# A helical minibinder against EspC

The starting design is a 94-residue minibinder of three helices, which lays a mostly hydrophobic face against EspC, a type VII (ESX) excreted virulence factor from Actinomycetes.

Target sequence: MSDFQMDTERVRSAADTVHQLSANMSEFKLKKASPFAVDTGDAAVGTALIYFTGMYNAHIDAAQRWLDKTSGALHDTAQATEDMDDEIAETFKSIFSKL

Starting binder sequence: DSVREGWRAALSELPIPEGRSPDQARLARRFRRVLEEDLIEALEEFARARRRLRRARRDGEDVDDADDELEAAEERLEEVGDRAASILVEMLAA

A model of the two together, with the target as the first chain:
């Protein structure tokens, strides 16, 4: 009993940790069009850096979506496990009460 | 040069952790290296490839090699961005 309950609590805690990780990543996005005021006279380098900023932020967005989905799946798994154990316990009670 | 300086200033504002464990410290150093060194190299390569392609088009030259070079440079930029994001996830989880 306590070992099983501890396992589902650890799964929920992991889900919360993953969610917090996703939230923390938002502070690492780069400001779009921070032109860097990098007026180097080489427009190609400035353009490339703006392009990179967009791709880097898009990769962070994708990682956040994956982490949020993983967190939700962990919560769902913990809930389904708890629901299944309750149903199994009720089944045993029903069987033994008829004896 | 001013690109490098401006970029380094922008990076200094990121809340990169000091590393409470050896693993986090290593990941934080690698995260900085990717954004301070690998990215700058990839940006310079991209800029060269783009200028080569524009010159080939202007001069009526065969663009196939220049176009391939630009595509390769774009892939390297994408790889740098993906690597930085992956290291970020590991660093924050450490």
């Amino acid at each position: 009993m306590s070992d099983f309950q501890m396992d589902t609590e650890r799964v929920r805690s992991a889900a919360d940790t993953v969610h917090q990780l996703s939230a923390n990543m938002s502070e690492f996005k780069l400001k779009k069009a921070s032109p860097f005021a990098v007026d180097t006279g080489d427009a190609a380098v400035g353009t490339a850096l703006i392009y990179f900023t967009g791709m880097y932020n898009a990769h962070i967005d994708a990682a956040q979506r994956w982490l949020d989905k993983t967190s939700g799946a962990l919560h769902d798994t913990a809930q389904a496990t708890e629901d299944m154990d309750d149903e199994i316990a009720e089944t045993f009670k029903s069987i033994f009460s008829k004896l | 040069d001013s690109v490098r300086e401006g970029w380094r200033a922008a990076l200094s504002e990121l809340p990169i952790p000091e590393g409470r464990s050896p693993d986090q410290a290593r990941l934080a150093r690698r995260f900085r290296r990717v954004l301070e060194e690998d990215l700058i190299e990839a940006l310079e390569e991209f800029a060269r490839a783009r200028r080569r392609l524009r010159r080939a088009r202007r001069d009526g030259e065969d663009v196939d090699d220049a176009d391939d070079e630009l595509e390769a440079a774009e892939e390297r930029l994408e790889e740098v961005g993906d690597r930085a994001a992956s290291i970020l996830v590991e660093m924050l989880a450490a």

The binder's helix 2 crosses the target's Ala48, Leu49 and Phe52, while helix 3 runs from the target's Tyr51 past His59 to Met25 and Phe28. Helix 1 and the following loop lie alongside. All structures and binding effects described here are inferred by computation rather than observed. Each trial mutates the current lead, the best design so far, and is compared with it.

## The hydrophobic face of helices 2 and 3

What happens when two leucines are replaced in L43V/L88N? The variant scores far below the starting design. The binder's Leu43 rests on the target's Ala48 and Leu49, and its Leu88 on the target's Met25, Phe28 and Ile60. The variant has no reliable docking arrangement, possibly because valine is too short and asparagine too polar for these sites.

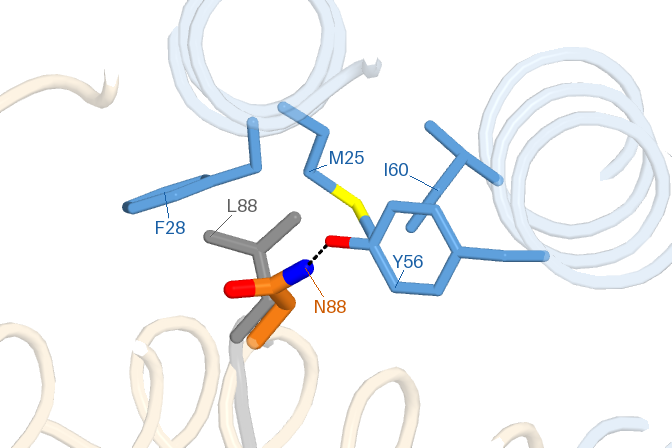
L88N beside the target's Met25, Phe28, Tyr56 and Ile60, with the old side chain gray, the new one orange and target residues blue. Throughout, dashed lines are the polar contacts of just the one model drawn; some don't hold up in repeat predictions, and the text doesn't count them.

How does L77A/L92N fare? Predicted binding is greatly reduced. In the starting design, Leu77 meets the target's Tyr51, and Leu92 lies against the target's Leu21, Asn24, Met25 and Phe28. Both mutations remove hydrophobic surface, which may explain why the variant cannot be placed with confidence.

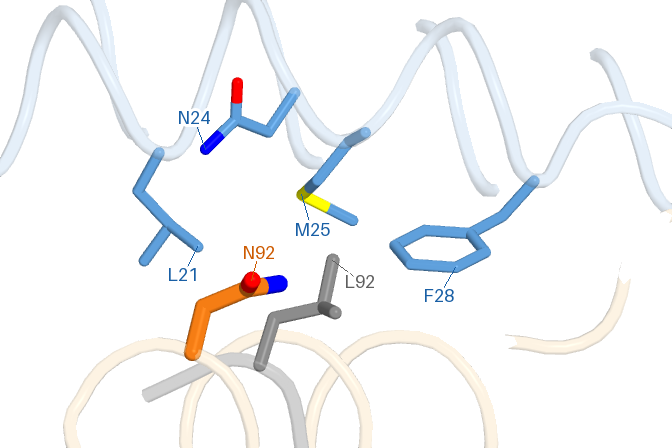
L92N with the target's Leu21, Asn24, Met25 and Phe28.

What about A10G/L39I/V89A? The calculation strongly disfavors it. The original side chains touch the target's Phe36, Phe52 and Met25, respectively, and the variant's position is uncertain. Glycine tends to loosen a helix, isoleucine moves a branch toward the backbone and alanine shortens the reach, so any of them could contribute.

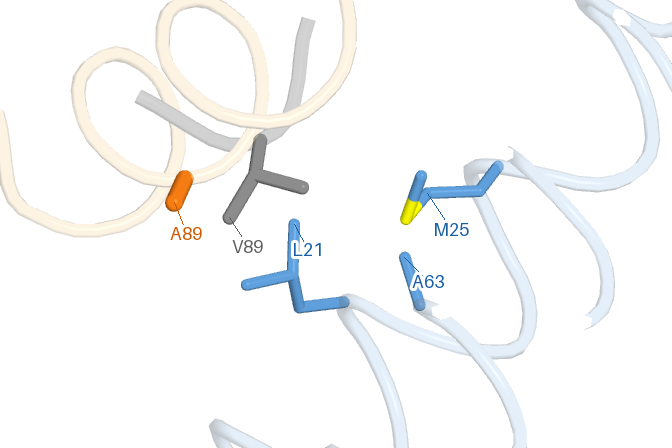
V89A, laid onto the earlier design's pose, with the target's Leu21, Met25 and Ala63.

What does L35M/G81A do? Predicted binding is improved, and the variant becomes the current lead. Met35 keeps the leucine's contact with the target's Phe52 and also reaches Tyr56. Gly81 only grazes the target, whereas Ala81 nestles against its Phe52, Met55 and Tyr56. A flexible chain and an added methyl group plausibly fill space around these aromatic rings, though their contributions cannot be separated.

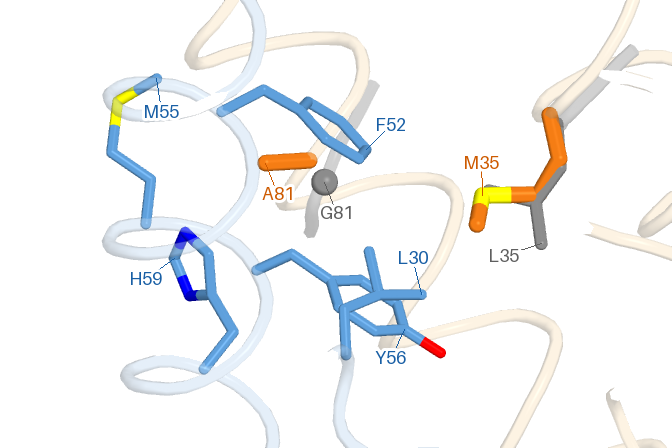
G81A and L35M with the target's Leu30, Phe52, Met55, Tyr56 and His59.

## Around the target's Phe28

How does L11A/E13P/L88I compare? It is inferior by the score. Binder positions 11 and 13 make no lasting target contact before or after. Ile88 keeps the target's Phe28 and Ile60 but loses Met25, and the binder's Phe31 and Met35 lose the target's Phe28 and Tyr56, respectively. Despite new contacts elsewhere, isoleucine's shape may fit less well, or proline may disturb helix 1.

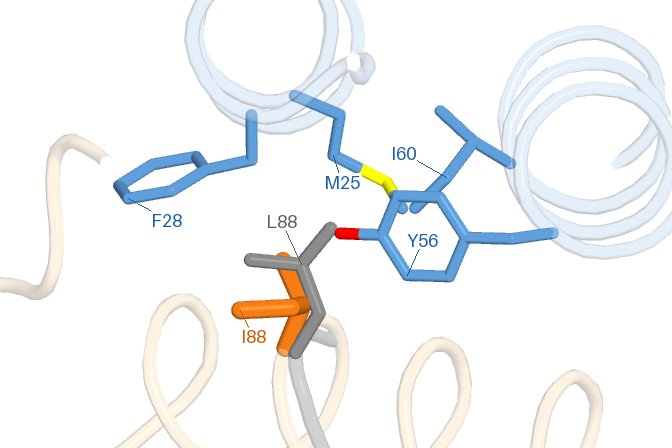
L88I with the target's Met25, Phe28, Tyr56 and Ile60.

What follows from shortening two side chains with L14V/E78D? The predicted effect is negative. Leu14 spans the target's Phe28 and Leu30, but valine reaches only Phe28. Asp78 stays on the target's Met55 and adds a hydrogen bond to His59. The binder's Phe31, Leu77 and Leu88 also lose contacts, so weaker packing may outweigh that bond.

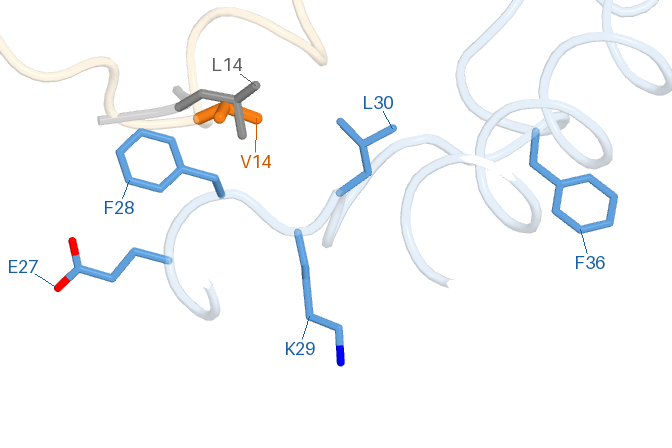
L14V with the target's Glu27, Phe28, Lys29, Leu30 and Phe36.

Where does E78V/L92I land? It scores well below the current lead. Val78 still touches the target's Met55, and Ile92 keeps the leucine's partners. The binder's Phe31 and Leu77 slip off the target's Phe28 and Ala48, but the contacts hardly explain so large a drop. Both new residues are β-branched and may sit less comfortably in a helix.

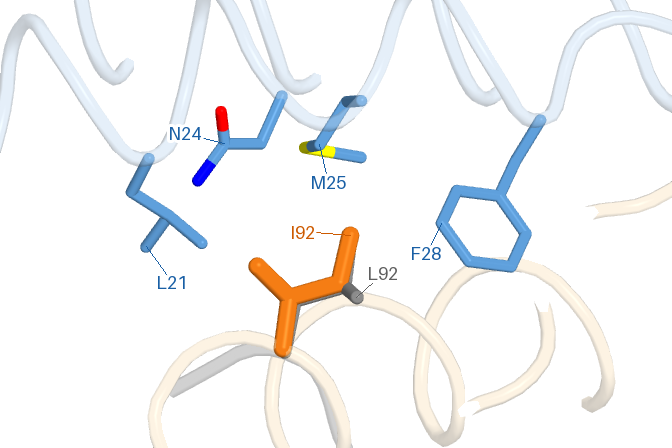
L92I with the target's Leu21, Asn24, Met25 and Phe28.

## Helix 1, its loop and the edge of helix 3

What is the effect of S2P/A10Q/V89L? The calculation favors it, and all three mutations pass into the current lead. Leu89 reaches the target's Leu21 as well as Met25, which valine already touches. Position 10 trades a glancing contact with the target's Phe36 for equally light ones with Leu30 and Lys31, and Pro2 has no stable partner in this model. Leucine's longer reach is an appealing explanation, but the trial does not isolate it.

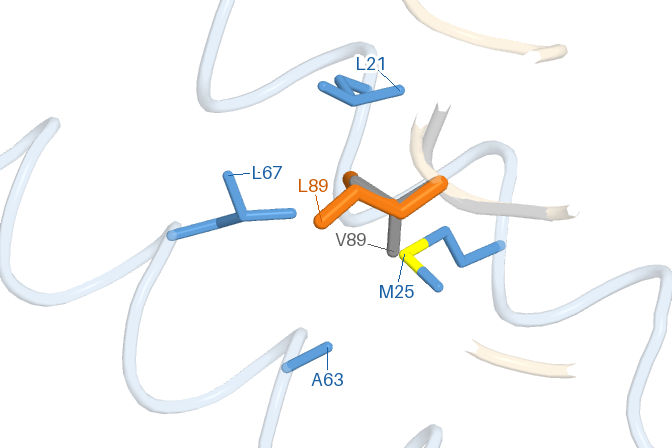
V89L with the target's Leu21, Met25, Ala63 and Leu67.

And P15K/D82E? Predicted binding is essentially unchanged, so the current lead stays. Pro15 lies against the target's Glu27 and Phe28, whereas lysine merely brushes Phe28, and the binder's Leu14 loses the target's Leu30. Glu82 meets the target's His59 just as aspartate does. These positions seem to allow some variation.

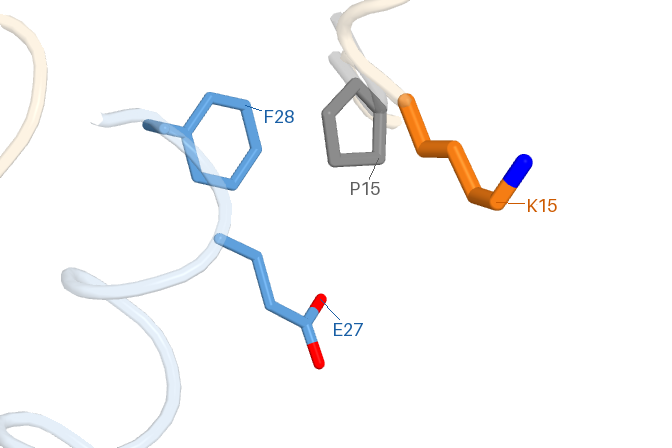
P15K with the target's Glu27 and Phe28.

## Polar and aromatic contacts along helices 2 and 3

How is R51S/E74N/L88F judged? It is far inferior by the score. In the current lead, Arg51 forms a salt bridge with the target's Asp42, Glu74 leans on the target's Tyr51, and Leu88 occupies the patch around the target's Ile60. No dependable complex emerges for the variant. Serine cannot form that salt bridge, and phenylalanine may crowd the leucine's site.

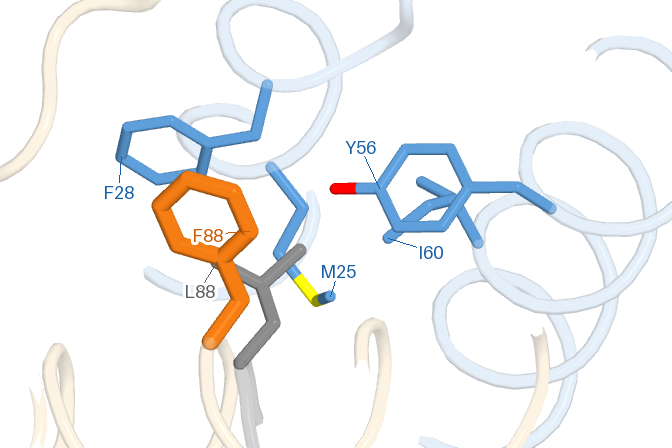
L88F with the target's Met25, Phe28, Tyr56 and Ile60.

What comes of A84K/A85P/L92Y? The predicted effect is strongly negative. The binder's Ala84 and Ala85 sit close against the target's Tyr56 and His59, and the variant finds no convincing placement. Lysine may lack room, proline probably disrupts helix 3, and tyrosine may fit poorly where Leu92 meets the target's Met25 and Phe28.

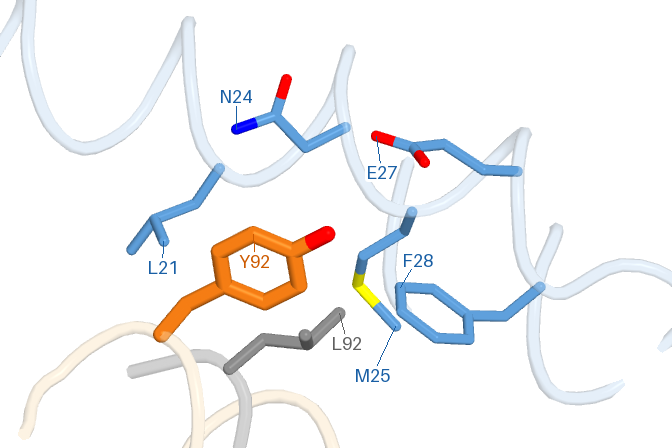
L92Y with the target's Leu21, Asn24, Met25, Glu27 and Phe28.

What if two leucines become tyrosines, in L43Y/L88Y? Predicted binding falls sharply. The leucines meet the target around its Leu49 and Ile60, respectively, and with tyrosines the binding mode is unresolved. Since the earlier variant with smaller residues at both positions also scores poorly, these sites may select for leucine's shape and nonpolar character together.

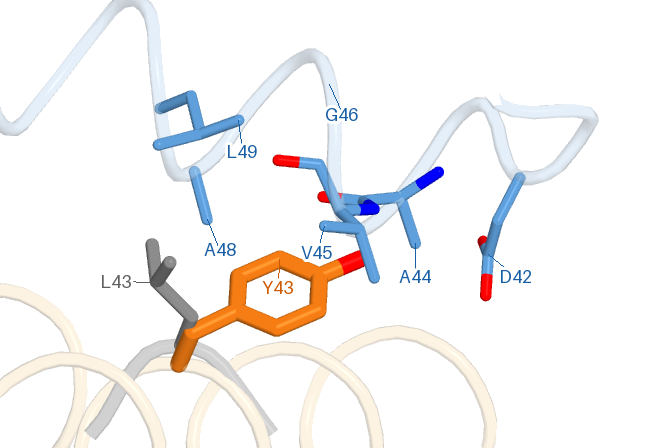
L43Y, laid onto the earlier design's pose, with the target's Asp42, Ala44, Val45, Gly46, Ala48 and Leu49.

How does E78D/D82R score? It comes out above the current lead and replaces it. Glu78 hydrogen-bonds to the target's Tyr51 in the preceding design, while Asp78 bonds to His59 instead, and both touch Met55. Arg82, like the aspartate before it, lies against the target's His59, and the binder's Pro15 loses the target's Glu27. The new pair may complement the histidine better. However, the same Asp78 bond appears in the disfavored L14V/E78D, so it does not guarantee a gain.

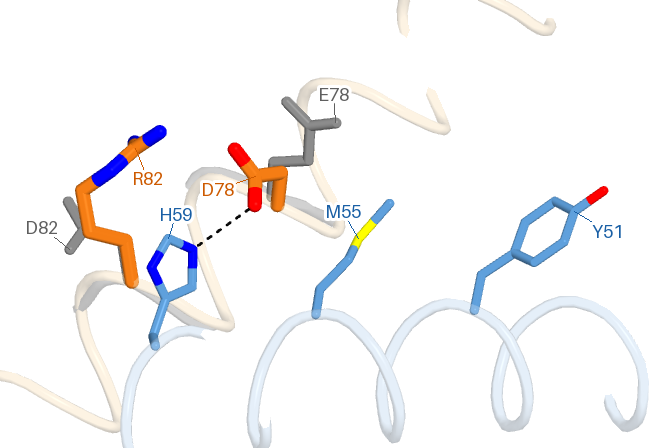
E78D and D82R with the target's Tyr51, Met55 and His59.

## The target's patch from Leu21 to Phe28 and its surroundings

What does F31A/L89P bring? The calculation disfavors it heavily. In the current lead, Phe31 meets the target's Phe28, and Leu89 touches the target's Leu21, Met25 and Leu67. The variant cannot be docked reliably. Alanine removes an aromatic ring, and proline likely distorts the helix that carries the binder's Leu88 and Leu92.

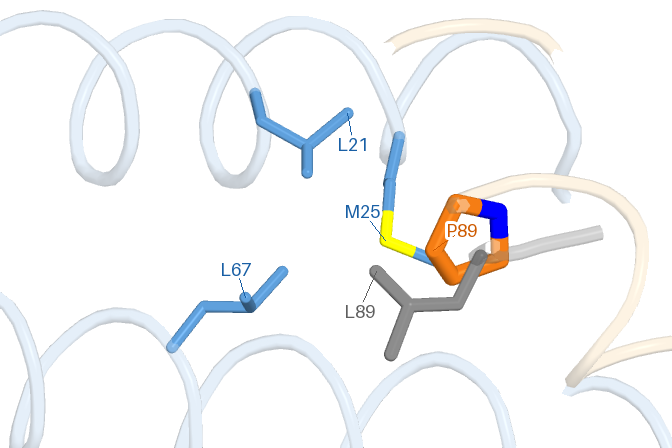
L89P with the target's Leu21, Met25 and Leu67.

How do the acidic residues of I16E/F31D fare? The variant scores far below the current lead. Ile16 skims the target's Phe28 and Phe31 presses against it, but neither replacement holds a target contact. Other contacts shift too, with the binder's Leu14 leaving the target's Phe28 and Met35 leaving the target's Phe52. Carboxylates are probably poor substitutes in this hydrophobic cluster.

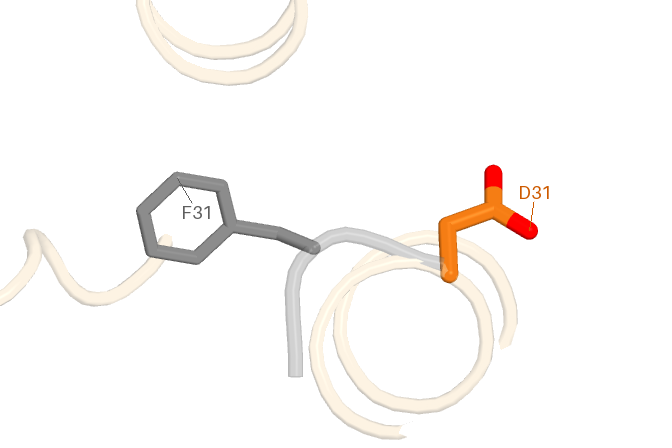
F31D, with the old binder laid onto the new pose and no target residue near enough to draw.

What is the verdict on P15N/A81R/L89F? Predicted binding is much reduced. Asn15 keeps only a faint touch on the target's Phe28. Arg81 gains a hydrogen bond to the target's His59 but gives up Phe52, and Phe89 keeps the target's Leu21 and Leu67 but loses Met25. The binder's Glu13 gains a salt bridge to the target's Lys31, yet the new polar contacts apparently cannot offset the disturbed packing.

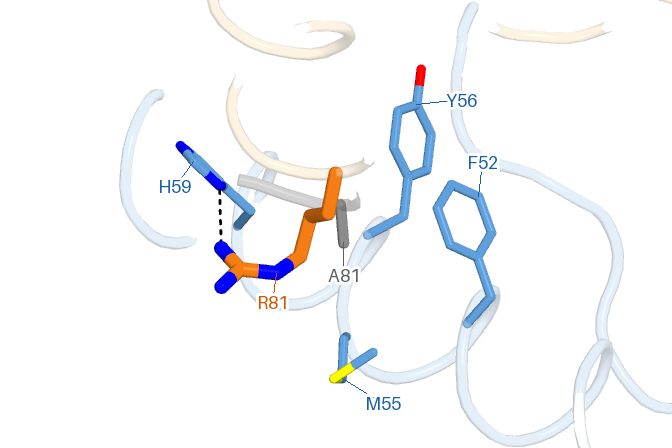
A81R with the target's Phe52, Met55, Tyr56 and His59.

What happens with D78L/L92V? The predicted effect is large and negative. Leu78 retains the target's Met55 but cannot hydrogen-bond to His59. Leu92 in the current lead touches the target's Asn24, Met25 and Phe28, whereas valine touches Leu21 and Phe28. Either the missing bond or the lost packing on Met25 could be responsible.

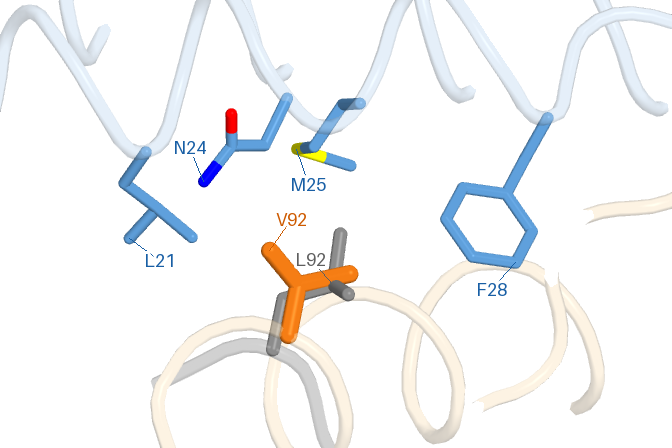
L92V with the target's Leu21, Asn24, Met25 and Phe28.

How does P2A/Q10N/L92W turn out? It is markedly inferior by the score. In the current lead, Pro2 does rest on the target's Ala37, Thr40 and Gly41, and alanine loses these contacts. Gln10 touches the target's Leu30 and hydrogen-bonds to its Lys31 backbone, while the shorter asparagine meets Phe36 instead. Trp92 gains the target's Leu21 but loses Met25, and the binder's Leu88 loses the target's Met25 and Ile60, suggesting that the large ring displaces neighboring packing.

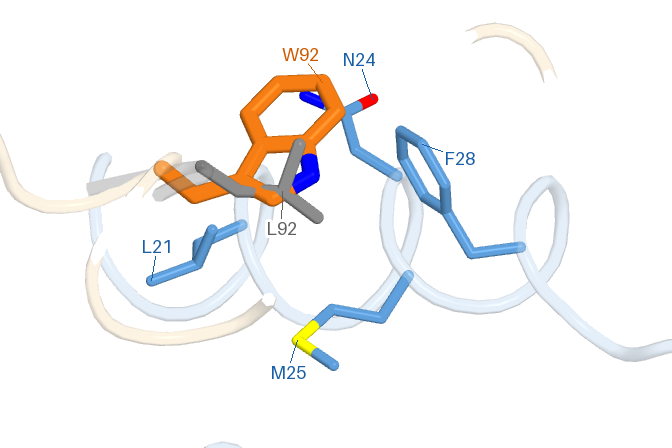
L92W with the target's Leu21, Asn24, Met25 and Phe28.

## The whole interface

The best design overall carries S2P/A10Q/L35M/E78D/G81A/D82R/V89L. It scores far above the starting design, and its interface is predicted with confidence.

Final binder sequence: DPVREGWRAQLSELPIPEGRSPDQARLARRFRRVMEEDLIEALEEFARARRRLRRARRDGEDVDDADDELEAAEERLDEVARRAASILLEMLAA

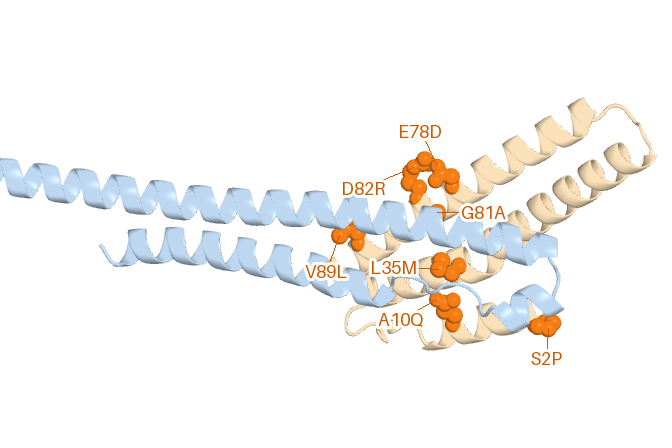
The final complex, with the target pale blue, the binder pale orange and the side chains that differ from the start as orange spheres.

What does this target want from a binder? Because every trial combines mutations, the preferences at single positions remain inferences. The predictions favor leucines at binder positions 88, 89 and 92, covering the target's Leu21, Met25, Phe28 and Ile60, with Leu14 and Phe31 also enclosing the target's Phe28. Every variant replacing Leu88 or Leu92 scores lower, whether the substitute is polar, β-branched or aromatic.

In the middle of the interface, they favor Met35, Leu39 and Leu43 against the target's Ala48, Leu49, Phe52 and Tyr56, with small alanines at binder positions 81, 84 and 85. At the rim, the favored design pairs Asp78 and Arg82 with the target's His59, Arg51 with the target's Asp42, and Gln10 with the target's Lys31 backbone, while Pro2 lies against the target's Thr40.

The calculations argue against prolines within helix 3, charges in the cluster around the target's Phe28, bulky residues at the close-fitting alanine and leucine sites, and trading hydrophobic packing for an extra polar bond.